Engineer: How does an antibody grip a surface where acidic side chains surround exposed hydrophobic ones? That is the problem at this mostly helical site on acyl carrier protein from Magnetococcaceae.

The target sequence: MSATDAAFTAIRETLSEIIANRGETPPEITLETSVRETVVLDSFEWAEFAIAIELKLGADPFDRMRERNADIHRVADIVALFDPA

The starting antibody Fv: VH: DVQLQESGPSLVKPSQTLSLTCSVTGDSISSDDWSWIRKFPGNRLEYMGYVRLNGGTVYNPSLKSRISITRDTSKNQYYLDLNSVTTEDTATYYCANALLYYWGQGTLVTVSA VL: DIVLTQSPATLSVTPGNSVSLSCRASQSVEFHLHWYQQKSHESPRLLIKFASFRNSGIPSRFSGSGSGTDFTLSINSVETEDFGMYFCQQLDRKSSTFGGGTKLEIK

A model of the two together, with the target as the first chain:
């Protein structure tokens, strides 16, 4: 499994778990899924997401977003934070 | 960088409403949830409540209906109103985001006759 | 309401020695437990989030452990700039409670 495939799997599973913890049915999540319109997390949920991703992938996505000055709109943008530099 | 600055009166008389403003720079307040915290003499901290992205609020039950947190996204400010204050409301008041990653400097408000 | 009990209330330590600060919750908070430092005349500073994750810029001598109801903040080789107040905090979308604090002071 490539590093990109592993990152996508971790991100998809984590988003699905957070949505399920609300008591909702998680939607199908793809690289094109919007995190501003389709899967919208509140600030507490984003913090939980960040910790879960750090456990799974070894880095805090918000630290990487800041380091790379990244603009996040879709799941693919989050996955890209874990691409080799 | 996100910066928060409290402003308002330093002295309020008992039974009046304590009103504070938090001015936020470096980011839009419409992109986060925002809180007020206070520190009493003797170093006790209290999370007073927060306003959500959607305008909803969550308040500390101990403050019941005395507290109101509101915002004005056009001014990039949010506000604390605490009604019917007593001397026990004397504290340093801080604004912060709801997760407490960013804090203002704090402003001391004394409630005294 | 969730009550957080910090112990000891005051901890006197010679710089260079290591200390552990305790925070106990009256009911499980899972890993939603955070640690703050507040030095005189400063705003609180987030040290450890979610029980064990150091916030950005926090020296590695600070570490957190625990889950559920029992939590520990450890400071290895205390430095003179570490003296001040330390607070634990439970925080979720519905509520937040702070512990009463531990004062770390020079022996």
């Amino acid at each position: 499994m490539s590093a990109t495939d592993a990152a996508f799997t971790a991100i998809r599973e984590t988003l699905s778990e957070i949505i399920a913890n609300r008591g909702e049915t998680p939607p199908e999540i793809t690289l094109e899924t919007s995190v501003r319109e389709t899967v919208v997390l509140d600030s507490f949920e984003w913090a939980e997401f960040a910790i879960a991703i750090e456990l799974k992938l070894g880095a805090d996505p918000f630290d990487r977003m800041r380091e790379r000055n990244a603009d996040i709109h879709r799941v693919a943008d989050i996955v890209a934070l874990f691409d080799p530099a | 960088d996100v910066q928060l600055q409290e402003s308002g009166p330093s002295l309020v008389k008992p039974s009046q409403t304590l009103s504070l403003t938090c001015s936020v720079t470096g980011d839009s307040i419409s992109s986060d949830d925002w809180s007020w915290i206070r520190k009493f003499p003797g170093n006790r901290l209290e999370y007073m409540g927060y306003v959500r992205l959607n305008g909803g609020t969550v308040y500390n039950p101990s403050l019941k209906s005395r507290i109101s947190i509101t915002r004005d996204t056009s001014k990039n400010q949010y506000y604390l109103d605490l009604n019917s204050v007593t001397t026990e409301d004397t504290a340093t008041y801080y604004c912060a985001n709801a997760l407490l990653y960013y804090w203002g400097q704090g402003t001391l408000v004394t409630v005294s006759a | 309401d969730i009550v957080l009990t910090q112990s000891p209330a005051t901890l006197s330590v010679t710089p260079g020695n290591s200390v552990s600060l305790s925070c106990r919750a009256s009911q499980s908070v899972e890993f939603h437990l955070h640690w703050y430092q507040q030095k005189s005349h400063e705003s609180p500073r987030l040290l450890i989030k979610f029980a064990s994750f150091r916030n950005s810029g926090i020296p590695s001598r600070f570490s957190g452990s625990g889950s559920g109801t029992d939590f520990t903040l450890s400071i290895n080789s205390v430095e003179t700039e570490d003296f001040g107040m330390y607070f634990c905090q439970q925080l979720d979308r519905k509520s937040s409670t702070f512990g009463g604090g531990t004062k770390l002071e020079i022996k």

Analyst: Burying hydrophobic groups pays, but stripping water from a carboxylate costs energy unless it gains a partner. All structures and outcomes here are computed, not measured, with each effect judged by comparing predicted interfaces. Numbering is sequential along each chain. Every round is compared with the parent sequence, the best design so far, and only an improvement replaces it.

Engineer: We begin with light-chain F50I, F53R and L91I. F50 rests on target A47 and I51, F53 on target I51, E54 and L55, and L91 on target F44.

Analyst: The variant is predicted to bind far worse, and has no reliable pose. Removing aromatic cover from target I51 may be costly, though no substitution is tested alone.

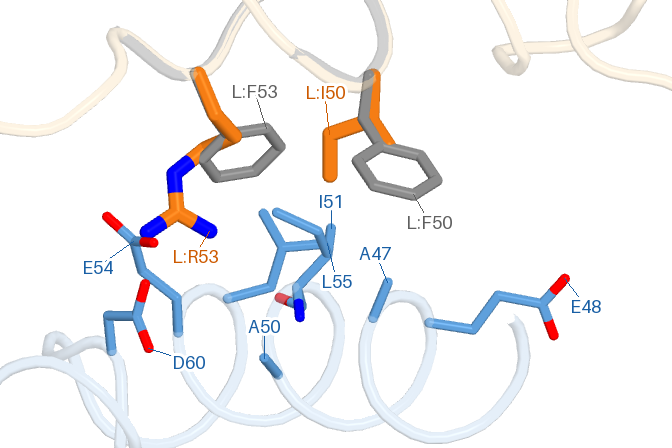
Light-chain F53R and F50I overlaid on the parent's pose near target A47, I51 and E54, with old side chains gray, new ones orange and target residues blue. Throughout, dashed lines are the polar contacts of just the one model drawn; the text goes by what most predictions agree on, which may be fewer bonds.

Engineer: What about heavy-chain D33E and L99I? D33 hydrogen-bonds to target S43, and L99 lies against target S43, F44 and A47.

Analyst: The modelled interface improves, and this becomes the parent sequence. E33 nestles against target S43 and bonds to its backbone too, despite nearing the like charge of target D42. I99 keeps target S43 and F44, while heavy-chain L53 now meets target D42. Glutamate's reach may help, but the credit belongs to the pair.

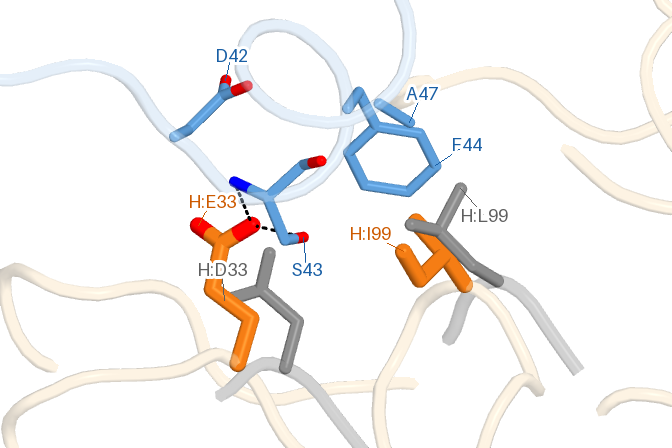
Heavy-chain L99I and D33E with target D42, S43, F44 and A47.

Engineer: Next come light-chain L91M, D92Y and R93E. L91 contacts target F44, D92 grazes it, and R93 leans on it while forming salt bridges with target D42 and E45.

Analyst: Together they are predicted to weaken binding. M91 still meets target F44, but Y92 and E93 make no lasting contact. Reversing a positive charge beside target carboxylates is the likeliest cost.

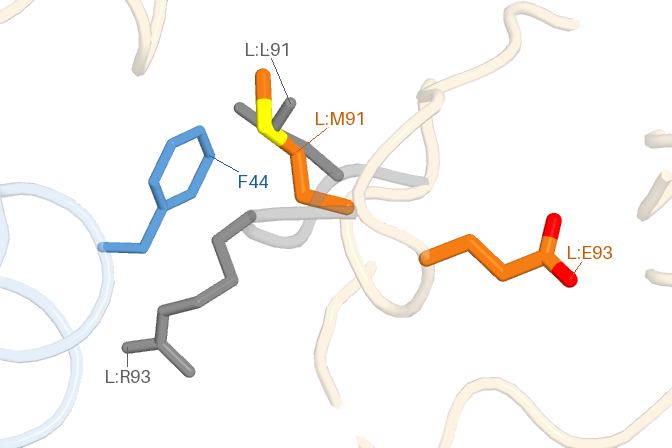
Light-chain R93E and L91M by target F44, with the old binder overlaid on the new pose.

Engineer: And heavy-chain S30A and D32G with light-chain F31N? Only D32 reaches the target, just brushing S43.

Analyst: This set is predicted to be helpful and is carried forward. The new residues stay as peripheral as the old, while heavy-chain E33 shifts its packing from target S43 to D42. The contacts do not explain the gain, though shedding a negative charge near an acidic surface might.

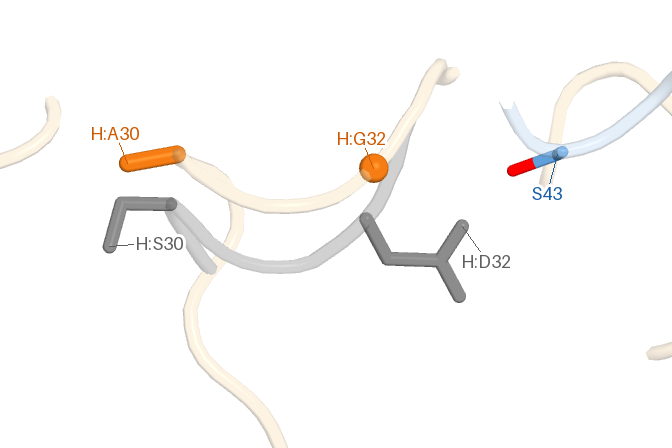
Heavy-chain D32G and S30A near target S43.

Engineer: Now take heavy-chain G32D, E33D and L53I. G32 skims target S43, E33 hydrogen-bonds to it, and both E33 and L53 press against target D42.

Analyst: The modelled interface deteriorates. D32 still skims target S43 and D33 keeps the hydrogen bonds, but neither D33 nor I53 packs against target D42. The shorter reach at 33 or the restored charge at 32 could be responsible.

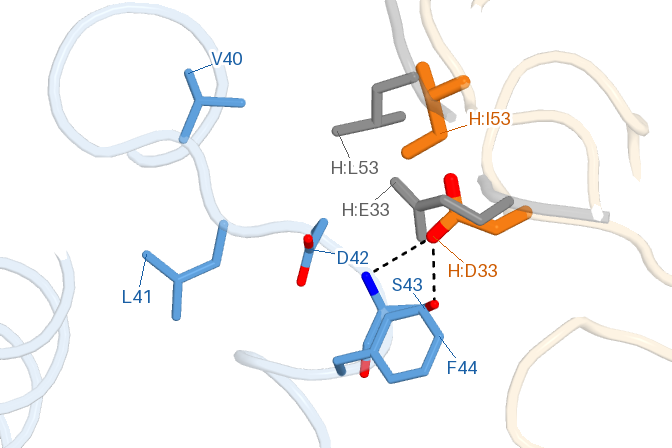
Heavy-chain E33D and L53I with target D42, S43 and F44.

Engineer: How do heavy-chain Y50L and I99G fare with light-chain K49N? Y50 and I99 contact target F44, and I99 also S43. K49, a framework residue, lies on target I51 and pairs with target D60.

Analyst: They are predicted to be very harmful, leaving no dependable placement. Smaller side chains probably uncover target F44, and asparagine cannot form a salt bridge.

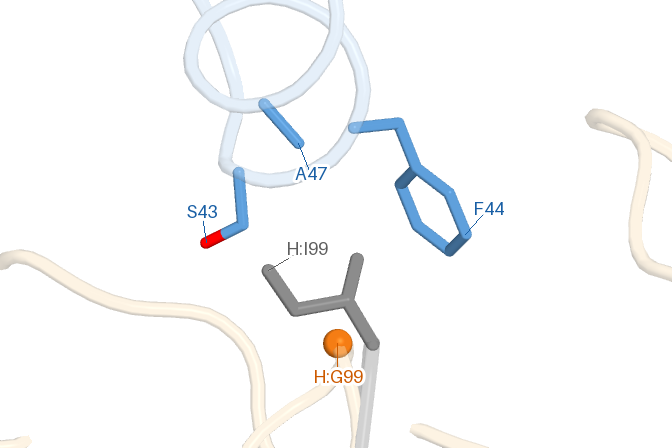
Heavy-chain I99G overlaid on the parent's pose, with target S43, F44 and A47.

Engineer: Consider heavy-chain L53F, I99L and L100M. L53 touches target D42, I99 touches target S43 and F44, and L100 has no steady contact.

Analyst: This is expected to be a weaker binder. F53 and M100 make no stable contact, and L99 meets target S43 and A47 but loses F44. Heavy-chain E33 gains a backbone hydrogen bond with target S43 but stops packing against D42. Isoleucine's shape may suit position 99 better.

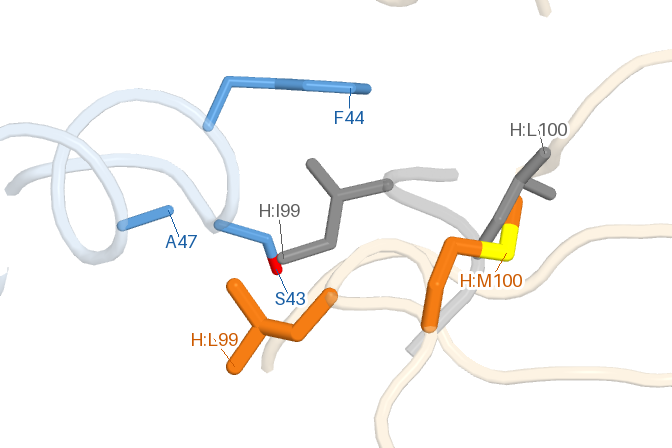
Heavy-chain I99L and L100M with target S43, F44 and A47.

Engineer: What happens with heavy-chain Y50H and light-chain L91D? Both original residues sit against target F44.

Analyst: The modelled interface deteriorates sharply. H50 only grazes target S43, while D91 stays against target F44, putting a charge beside a nonpolar ring. Light-chain R93 trades its salt bridges with target D42 and E45 for target E48. A more polar pocket probably suits the phenylalanine poorly.

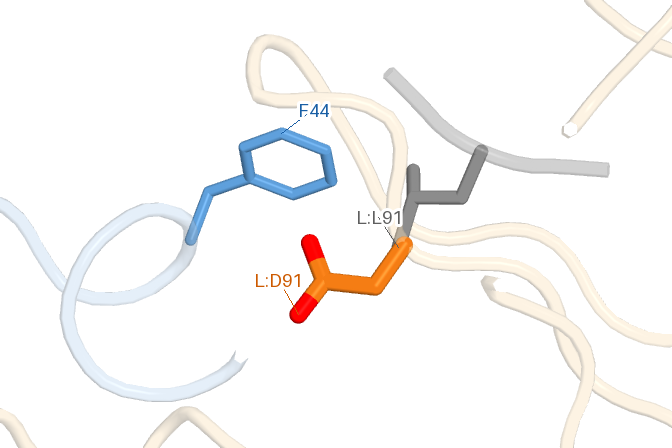
Light-chain L91D beside target F44.

Engineer: Then heavy-chain E33Y and L53F? E33 hydrogen-bonds to target S43, and both old residues adjoin target D42.

Analyst: The pair is predicted to weaken binding greatly, and no trustworthy pose emerges. Tyrosine may be too bulky to reproduce glutamate's hydrogen bonds.

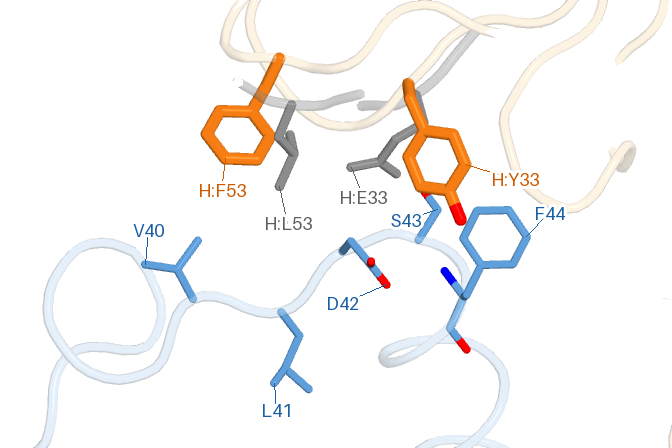
Heavy-chain E33Y and L53F overlaid on the parent's pose, with target D42, S43 and F44.

Engineer: This round has heavy-chain I99L and Y102R with light-chain F50Y. I99 contacts target S43 and F44, Y102 brushes target R66, and F50 covers target A47, E48 and I51.

Analyst: It is predicted to bind worse. L99 keeps those contacts and adds target A47, R102 finds no partner, and Y50 loses target E48. Leucine at 99 again accompanies a decline, this time while touching target F44, so losing that contact cannot be a general explanation.

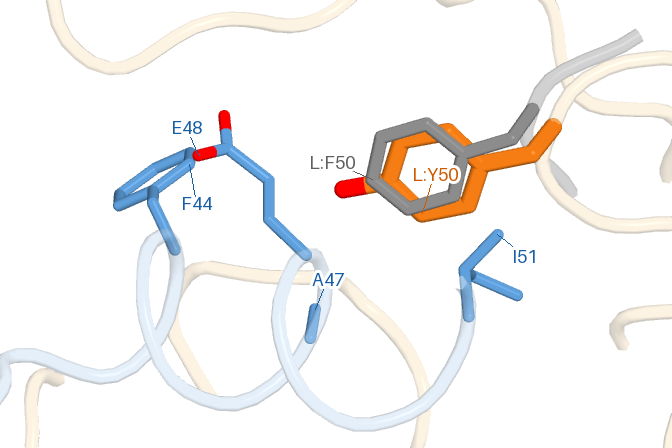
Light-chain F50Y with target A47, E48 and I51.

Engineer: What of heavy-chain E33T and Y101L with light-chain H32E? E33 bonds to target S43, Y101 skims target A47, and H32 hydrogen-bonds to target E48.

Analyst: Expect a much weaker binder, one the prediction cannot place with confidence. Threonine may fall short of target S43, and glutamate at light-chain 32 would face a like charge.

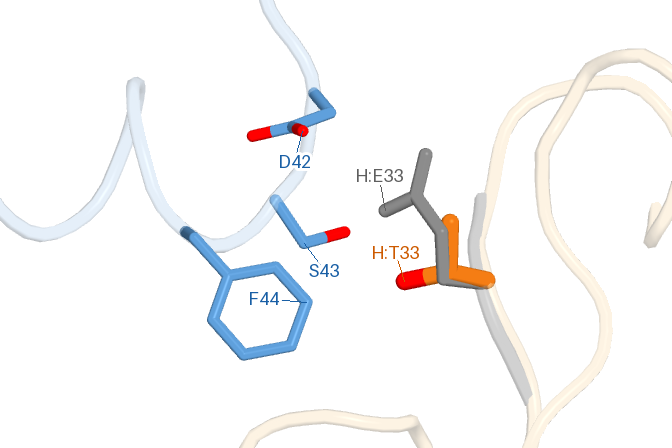
Heavy-chain E33T overlaid on the parent's pose, with target D42, S43 and F44.

Engineer: Take light-chain K49M, F50L and D92K. K49 pairs with target D60 and shares target I51 with F50, which also covers target A47 and E48. D92 hardly reaches target F44.

Analyst: The combination is predicted to be severely harmful, and its pose is uncertain. Methionine lacks lysine's charge and leucine lacks the broad aromatic face, and either loss could matter.

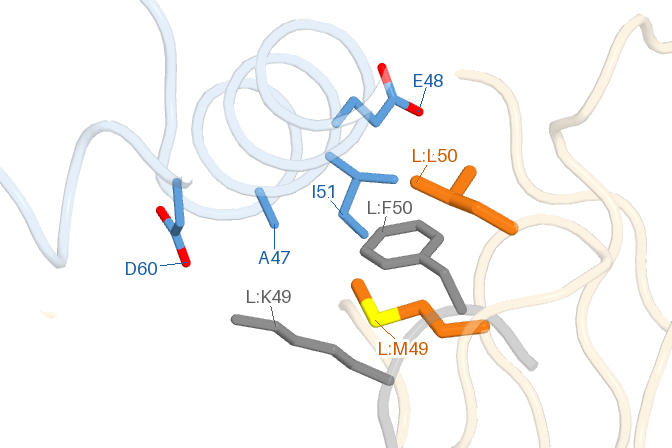
Light-chain F50L and K49M with target A47, E48, I51 and D60.

Engineer: And light-chain S56N with R93Y? S56 has only glancing contact with target D63, while R93 forms salt bridges with target D42 and E45.

Analyst: The variant is predicted to bind far worse, with no credible pose. Since S56 is marginal, losing arginine's charge is the more plausible cause.

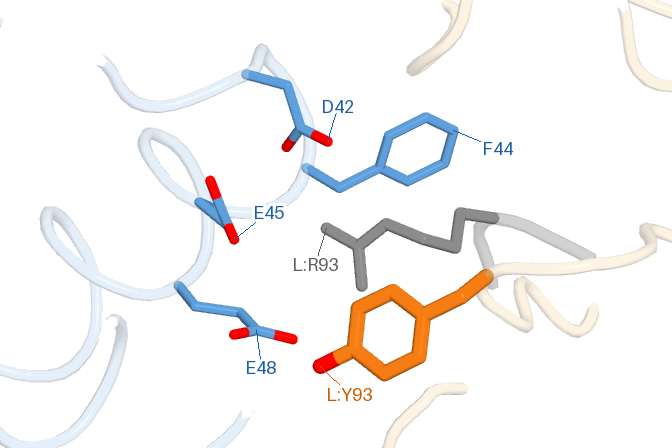
Light-chain R93Y overlaid on the parent's pose, with target D42, F44 and E45.

Engineer: How about heavy-chain L53F and L100A with light-chain K94S? L53 rests on target D42, and the others have no steady contact.

Analyst: They are predicted to strengthen binding, giving a new parent sequence. None of the new residues holds the target, but heavy-chain E33 no longer crowds target D42, which may ease repulsion. That is tentative, and L53F also appears in variants that fare worse, so it cannot take the credit.

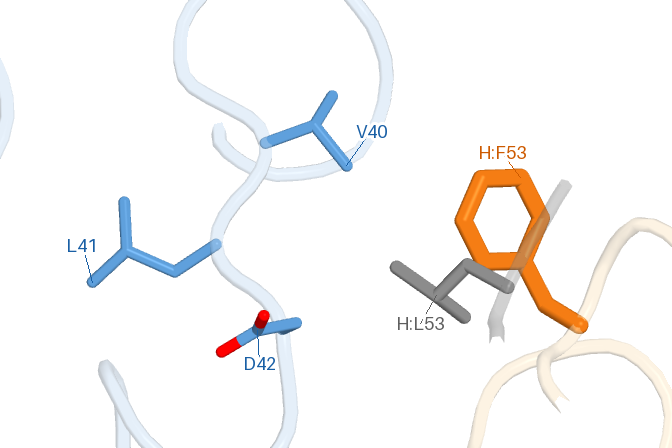
Heavy-chain L53F near target V40, L41 and D42.

Engineer: Next are heavy-chain I99P and light-chain H32Y and L91N. I99 touches target S43 and F44, H32 bonds to target E48, and L91 meets target F44.

Analyst: The modelled interface deteriorates badly, and no pose is convincing. Proline may distort the loop, asparagine makes the pocket more polar, and tyrosine may not fit histidine's place.

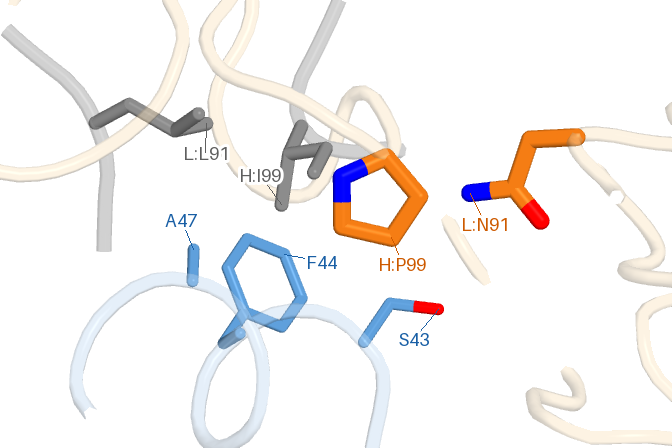
Heavy-chain I99P and light-chain L91N with target S43, F44 and A47.

Engineer: What about heavy-chain Y101D with light-chain F53I and R93L? Y101 grazes target A47, F53 lies on target I51 and E54, and R93 pairs with target D42 and E45 while touching F44.

Analyst: This is expected to be a far weaker binder, without a reliable placement. Trading away a positive charge while adding a negative one probably suits this acidic site poorly, and the lost rings may contribute.

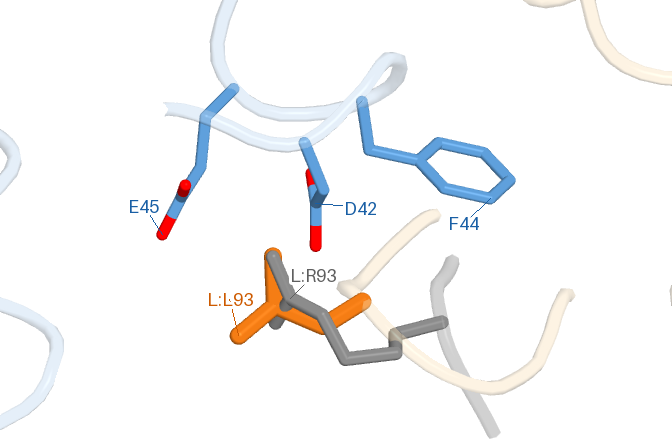
Light-chain R93L with target D42, F44 and E45.

Engineer: Consider light-chain H32N, F50H and L91Y. H32 bonds to target E48, F50 spans target A47, E48 and I51, and L91 contacts target F44.

Analyst: They are predicted to weaken binding greatly. N32 and H50 both lose target E48, though H50 keeps A47 and I51. Y91 still meets target F44, and light-chain R93 adds packing against target E45. Releasing target E48 may matter, as may placing a polar ring over hydrophobic residues.

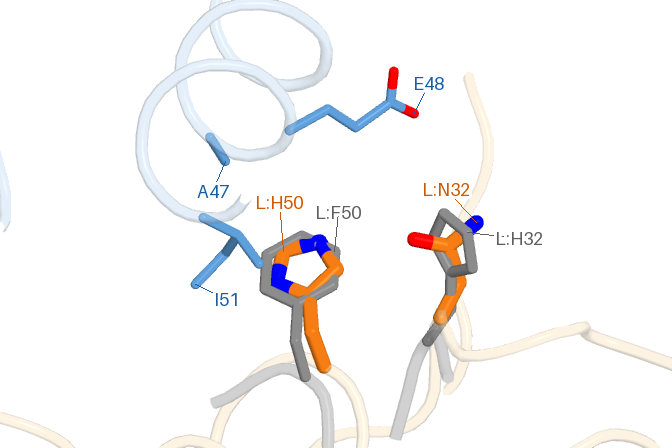
Light-chain F50H and H32N with target A47, E48 and I51.

Engineer: And heavy-chain Y50L with light-chain F53Y and L91Y? Y50 and L91 contact target F44, and F53 covers target I51 and E54.

Analyst: The set is predicted to be very harmful, and the pose is unresolved. Exchanging aromatic and aliphatic side chains around target F44 probably spoils the fit, though the hydroxyl added at light-chain 53 could also contribute.

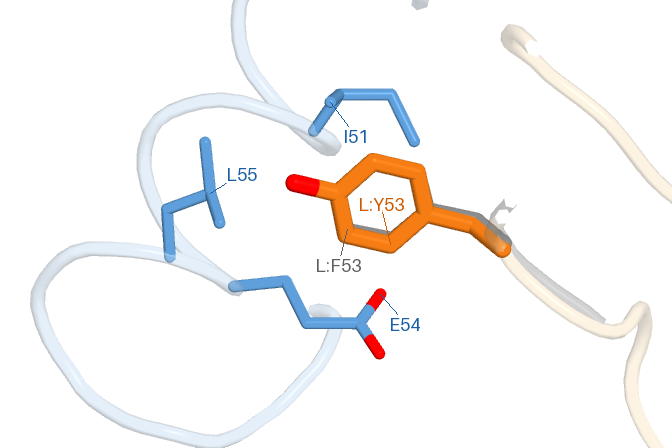
Light-chain F53Y overlaid on the parent's pose, with target I51, E54 and L55.

Engineer: Which design comes out best overall?

Analyst: The one carrying heavy-chain S30A, D32G, D33E, L53F, L99I and L100A with light-chain F31N and K94S. It is predicted to bind far better than the start, with a confidently modelled interface.

Its sequences: VH: DVQLQESGPSLVKPSQTLSLTCSVTGDSIASGEWSWIRKFPGNRLEYMGYVRFNGGTVYNPSLKSRISITRDTSKNQYYLDLNSVTTEDTATYYCANAIAYYWGQGTLVTVSA VL: DIVLTQSPATLSVTPGNSVSLSCRASQSVENHLHWYQQKSHESPRLLIKFASFRNSGIPSRFSGSGSGTDFTLSINSVETEDFGMYFCQQLDRSSSTFGGGTKLEIK

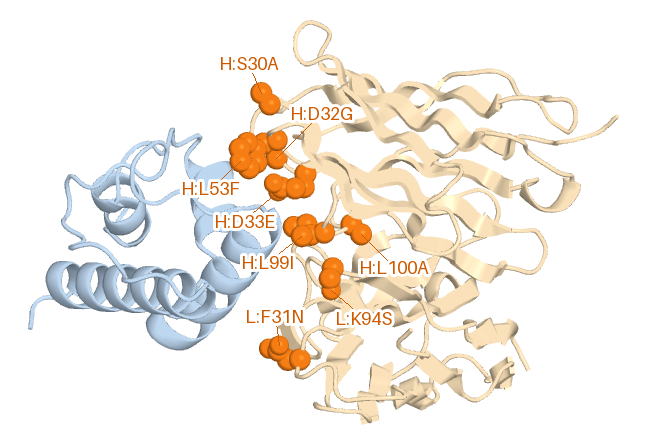
The whole final complex, with the target pale blue, the binder pale orange and side chains that differ from the start as orange spheres.

Engineer: So what does this target want from a binder?

Analyst: The predictions favor a hydrophobic pocket for target F44, built from heavy-chain Y50, A98 and I99 and light-chain L91, with phenylalanines at light-chain 50 and 53 over target I51. Around that core they favor positive partners for the acids: light-chain R93 for target D42 and E45, heavy-chain R52 for target D42, and light-chain K49 for target D60. Hydrogen bonds come from heavy-chain E33 to target S43 and light-chain H32 to target E48.

They disfavor removing the positive charge at light-chain 49 or 93, making the pocket polar or reshaping it, and replacing those phenylalanines. The gains come from conservative substitutions at the interface and changes around its edge. Because substitutions always come in groups, each single-position preference remains an inference.